# A nanobody against ribosomal protein bL17, edit by edit

The starting design is a nanobody that sits with all three CDR loops against its target, large ribosomal subunit protein bL17 from Synechococcus sp. Every structure here is predicted, and each effect reflects a computed rating of the interface, not a measurement.

Target sequence: MRHRRRTPHLNKPADQRKALMRALTTALLREGRITTTKARAKAIRATTEKMITLAKDGSLAARRQALAYIYDKELVRSLFEQAPERYRDRPGGYTRILRTVRRRGDGAEMAVIELV

Starting nanobody: QVQLVETGGGLVQPGGSLRLSCTASGFTLNNYGKRWVRQAPGKGLEWLSGIYAFGSSTTYADSVKGRFTISRDNAKNTLYLQMNSLQPDDTAVYFCAAGGYDFDGGVYSRSGGAYWGQGTQVTVSS

Numbering runs sequentially along each chain, not by an antibody scheme.

CDR3 forms backbone hydrogen bonds with the target strand bearing Arg33 and Thr35, and rests its Phe103 on a neighbouring helix. In CDR2, Phe54 lies among target residues including Leu79, Gln82 and Arg86. In CDR1, Arg35 forms a salt bridge with target Glu31. Each round edits the template, the best nanobody so far.

## Round 1: Gly112→Gln

Gly112→Gln leaves computed binding about the same. This CDR3 glycine hydrogen-bonds to target Thr35 through its backbone, whereas glutamine finds no lasting contact. The starting design remains the template.

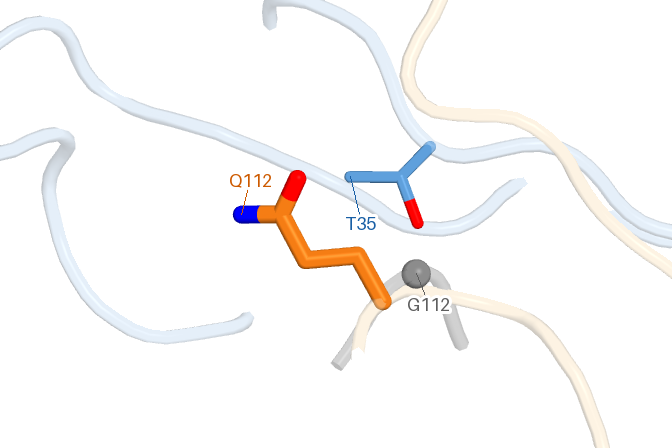
Gly112→Gln near target Thr35, with the old residue in gray, the new in orange and the target's in blue. Dashes in these pictures mark polar contacts in a single prediction; only those that persist from model to model count as bonds in the text.

## Round 2: Gly112→Thr

Gly112→Thr also has little effect on predicted affinity and is set aside. Threonine only grazes target Thr35, while the binder's Phe54 loses its backbone hydrogen bond to target Ser78 and its Asp104 loses a salt bridge to target Arg40.

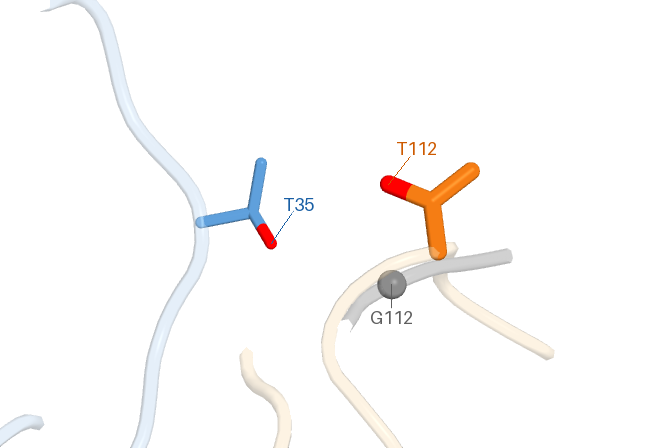
Gly112→Thr beside target Thr35.

## Round 3: Asp104→Glu

With Asp104→Glu in CDR3, computed binding holds level, so the template stands. The longer side chain keeps the negative charge and the salt bridges to target Arg40 and Arg103.

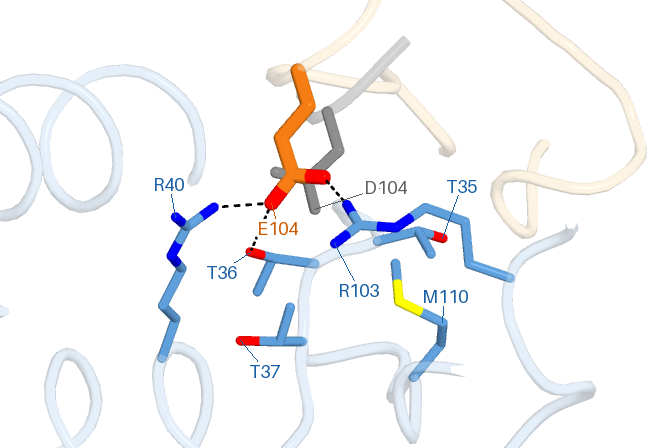
Asp104→Glu among target Thr36, Thr37, Arg40 and Arg103.

## Round 4: Tyr101→Phe

Tyr101→Phe is expected to leave affinity much as it is, and is not kept. The CDR3 tyrosine lies against target Glu31 and Ile34, its backbone paired with target Thr35. Phenylalanine preserves these contacts and adds target Ala27 and a backbone bond to target Arg33. The hydroxyl appears dispensable.

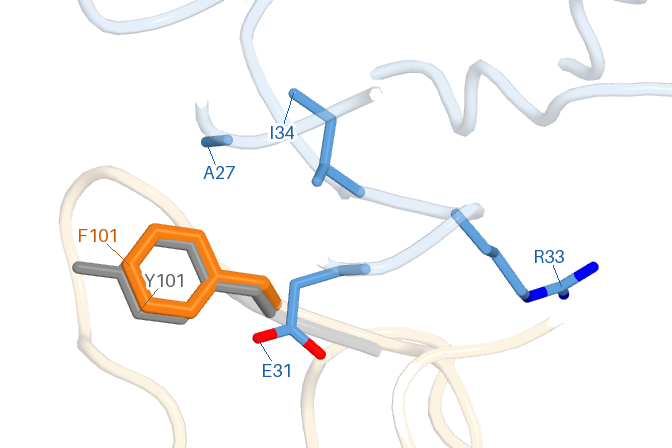
Tyr101→Phe with target Ala27, Glu31, Arg33 and Ile34.

## Round 5: Asp104→Ser

Computed binding hardly moves with Asp104→Ser, and the template stays. Neutral serine gives up the salt bridges. Elsewhere, the binder's Tyr52 gains target Asp72 and Leu75 while its Phe54 and Tyr101 lose some contacts, so gains may offset losses.

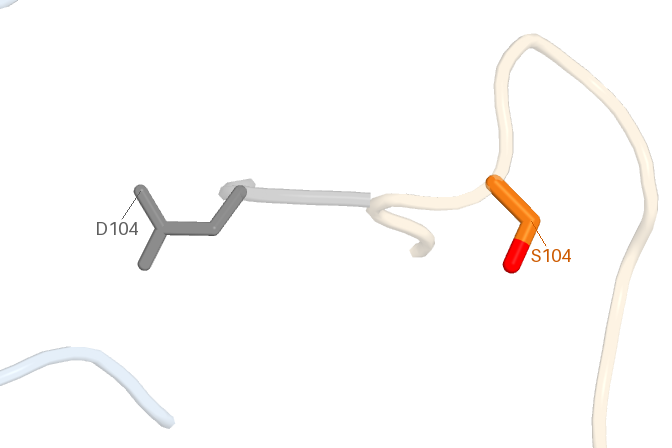
Asp104→Ser, with the old binder laid onto the new pose.

## Round 6: Asp104→Thr

Asp104→Thr makes no clear difference to predicted affinity and is dropped. Threonine likewise fails to engage the target, and binder Tyr52 again reaches target Asp72 and Leu75.

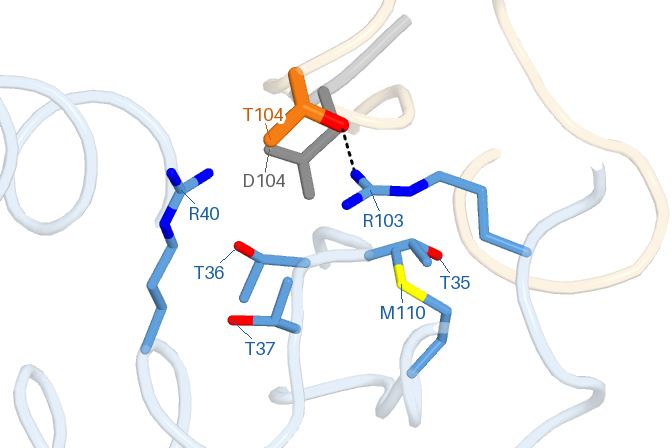
Asp104→Thr near target Thr36, Arg40 and Arg103.

## Round 7: Tyr108→Phe

After Tyr108→Phe in CDR3, computed binding is essentially unchanged, and tyrosine stays. Removing the hydroxyl removes a hydrogen bond to target Glu31. New bonds from binder Tyr32 and Tyr52 to target Glu114 and Asp72, respectively, may compensate.

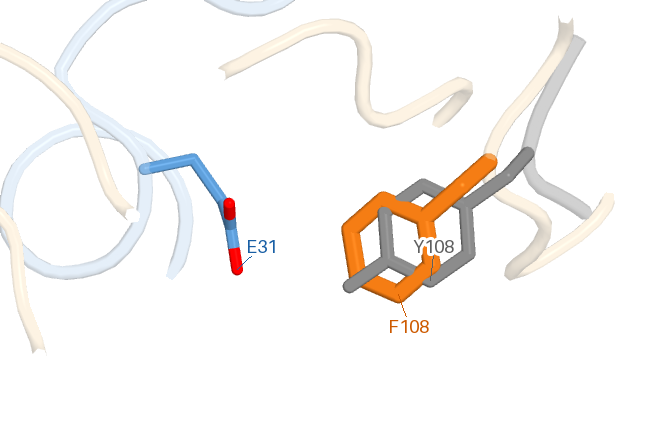
Tyr108→Phe beside target Glu31.

## Round 8: Phe103→Trp

Phe103→Trp is expected neither to enhance nor to reduce affinity, so the template keeps phenylalanine. That ring covers a hydrophobic helix face made of target Leu20, Ala23, Leu24 and Ala27. Bulkier tryptophan retains most of it, but loses target Ala27 and the backbone bond to target Thr35. The patch seems to accept either aromatic.

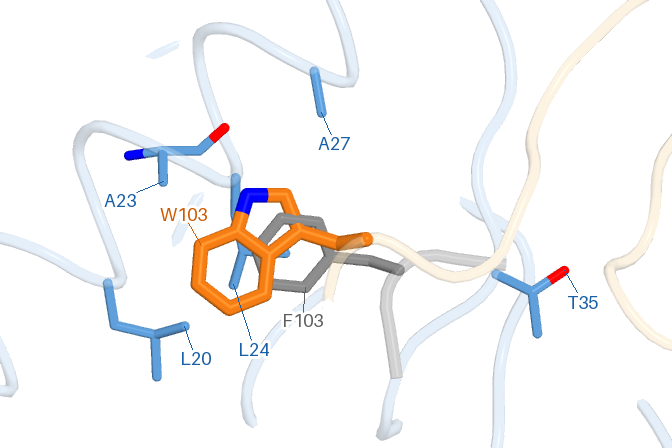
Phe103→Trp with target Leu20, Ala23, Leu24, Ala27 and Thr35.

## Round 9: Asp104→Gly

Asp104→Gly leaves computed binding flat and is not adopted. The salt bridges vanish with the side chain, and no contact replaces them elsewhere. This suggests they add little in this template, perhaps because pairing charges costs them their hydration.

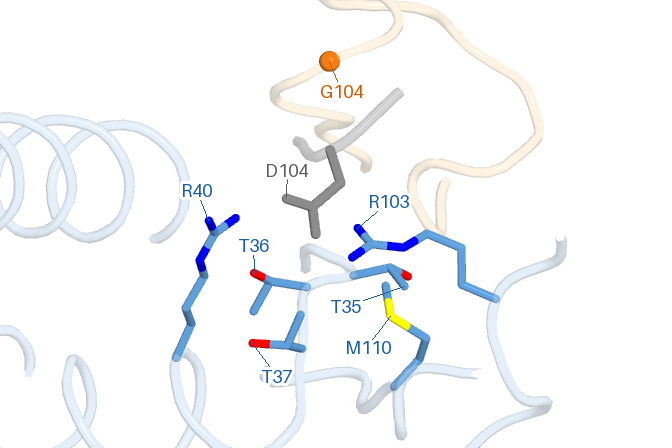
Asp104→Gly near target Thr36, Arg40 and Arg103.

## Round 10: Asp104→Ala

Predicted affinity is similarly indifferent to Asp104→Ala, and aspartate remains. A methyl group cannot pair with the target arginines and makes no stable contact of its own, while binder Tyr32 gains a hydrogen bond to target Glu114.

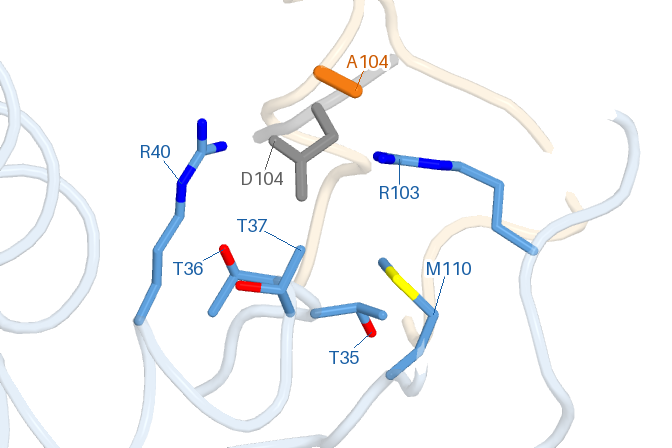
Asp104→Ala near target Thr37, Arg40 and Arg103.

## Round 11: Ala114→Gly

Ala114→Gly is expected to enhance affinity, and it enters the template. This CDR3 alanine only brushes target Arg33 and glycine has no persistent contact, so the cause probably lies elsewhere. Binder Asp104 now leans on target Thr36, and binder Tyr32 bonds to target Glu114. Binder Phe54 leaves target Leu29 and moves its backbone bond from target Ser78 to Gln82, while binder Tyr115 loses its bond to target Arg33. Glycine allows more backbone conformations and may let the loop settle differently.

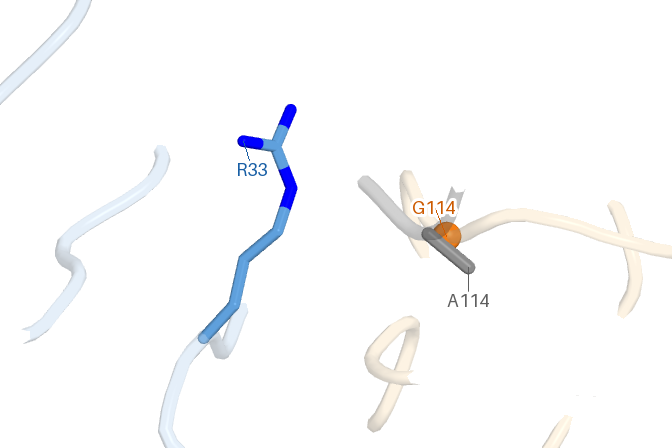
Ala114→Gly beside target Arg33.

## Round 12: Asp104→Glu

On the new template, computed binding goes up with Asp104→Glu, which is carried forward. Both acids touch and hydrogen-bond to target Thr36 and pair with target Arg40. Glutamate gives up the bridge to target Arg103 but also lies along target Thr37 and Arg40, so its extra methylene plausibly improves the fit. The same edit was neutral in round 3, which suggests that its value depends on binder Gly114.

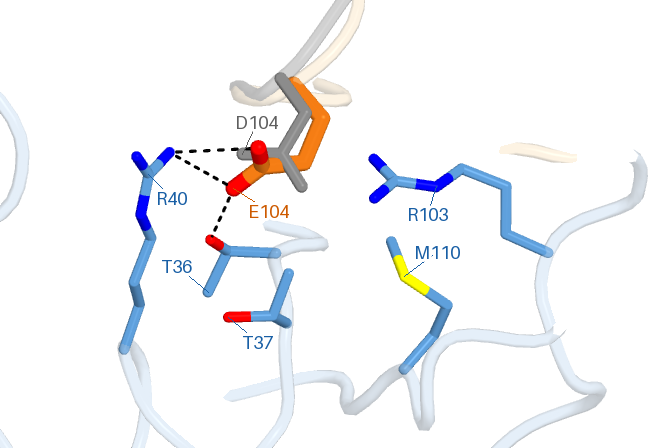
Asp104→Glu with target Thr36, Thr37, Arg40, Arg103 and Met110.

## Round 13: Tyr115→Asp

Tyr115→Asp yields about the same predicted affinity and is left out. The CDR3 tyrosine by now only skims target Arg33, whereas aspartate forms a salt bridge with it. A new charge pair does not guarantee a computed gain.

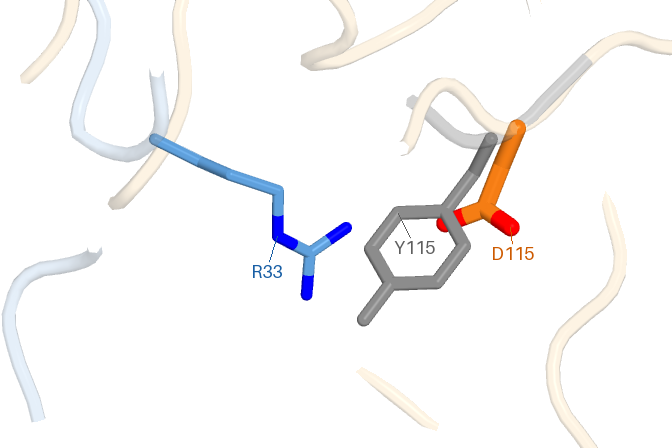
Tyr115→Asp beside target Arg33.

## Round 14: Val107→Arg

With Val107→Arg, computed binding goes up, and arginine joins the template. Neither residue at this CDR3 position holds a contact with the target, so the contacts do not explain the gain.

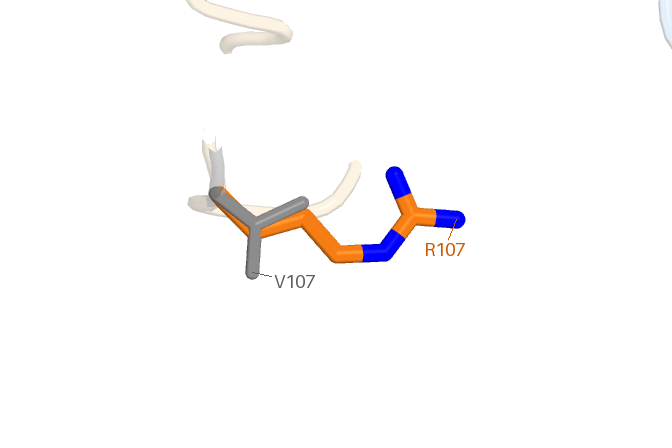
Val107→Arg, with no target residue near enough to draw.

## Round 15: Ser57→Thr

No real change in affinity is expected from Ser57→Thr, and serine is retained. The CDR2 serine has no regular partner on the target. Threonine hydrogen-bonds to target Glu74, apparently to little benefit.

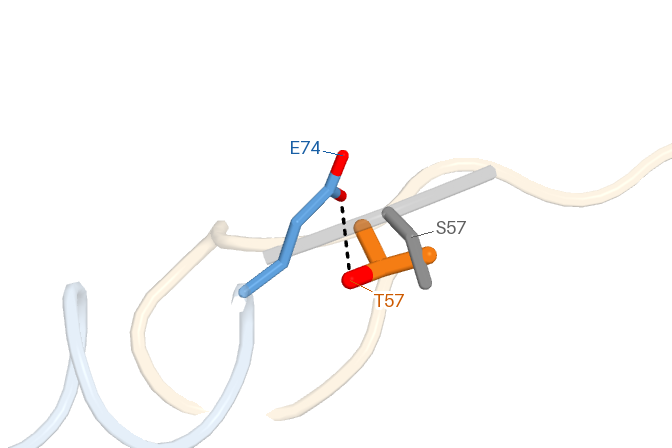
Ser57→Thr beside target Glu74.

## Round 16: Tyr108→Phe

Tyr108→Phe is now expected to reduce affinity and is rejected. In this template, tyrosine both rests against target Glu31 and hydrogen-bonds to it, while phenylalanine keeps only the packing. Unlike in round 7, no new contacts appear elsewhere, which may be why losing the hydroxyl matters here.

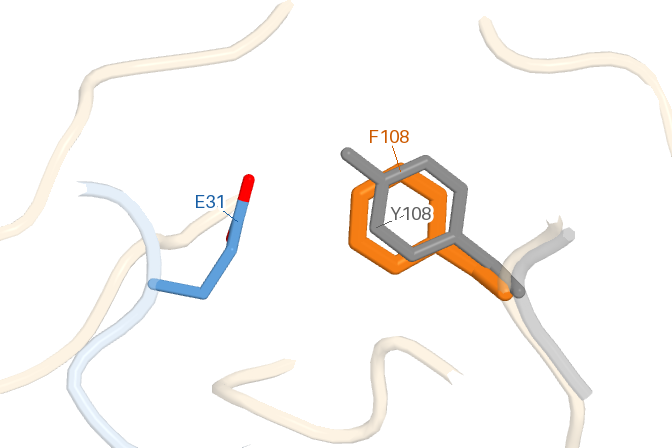
Tyr108→Phe next to target Glu31.

## Round 17: Tyr101→Ala

With Tyr101→Ala, computed binding goes down sharply, and the template keeps tyrosine. Its ring spans target Ala27, Glu31 and Ile34, while alanine scarcely reaches the surface. Binder positions 101 and 103 both lose their backbone bonds to target Thr35, and binder Glu104 slips off target Thr37. New contacts from binder Tyr52 do not make up the loss. Since phenylalanine was tolerated on the starting template, the ring probably serves to seat CDR3 against the target strand.

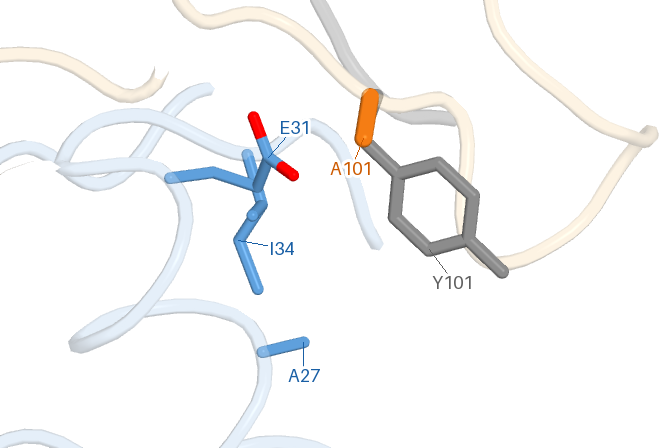
Tyr101→Ala with target Ala27, Glu31 and Ile34.

## The final design: Asp104→Glu + Val107→Arg + Ala114→Gly

The best design of the series carries these three edits. Its computed binding is far above that of the start, and its interface is predicted with confidence.

Final nanobody: QVQLVETGGGLVQPGGSLRLSCTASGFTLNNYGKRWVRQAPGKGLEWLSGIYAFGSSTTYADSVKGRFTISRDNAKNTLYLQMNSLQPDDTAVYFCAAGGYDFEGGRYSRSGGGYWGQGTQVTVSS

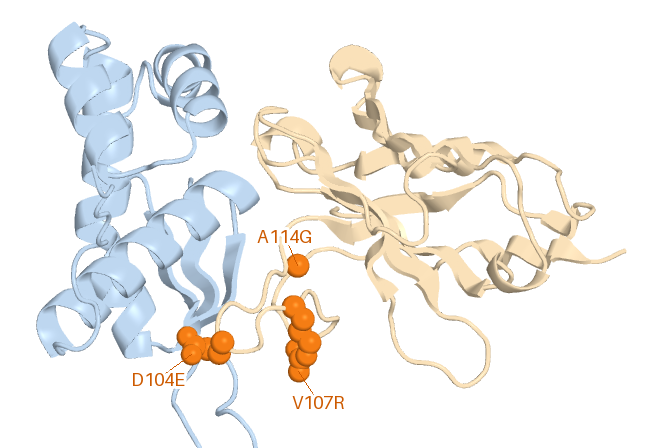
The final complex, with the target in pale blue, the nanobody in pale orange and the edited residues as orange spheres.

## What this target wants from a binder

The predictions favor a CDR3 whose backbone, at positions 100, 101 and 103, pairs with target Arg33 and Thr35. Aromatic rings accompany this pairing: binder position 101 covers target Ala27, Glu31 and Ile34, and position 103 covers the helix face around target Leu20 and Leu24. Target Glu31 takes a hydrogen bond from binder Tyr108 and a salt bridge from binder Arg35, while binder Phe54 meets the target surface from Ser78 to Arg86. Positions 35 and 54 were not varied, so their preferences are untested.

The predictions also favor binder Glu104 along target Thr36, Thr37 and Arg40 when glycine occupies binder position 114, and they favor Arg107 in the binder for reasons that remain unclear. They argue against shrinking binder position 101 to alanine, against removing the Tyr108 hydroxyl from the final design, and against assuming that an extra salt bridge or hydrogen bond will help.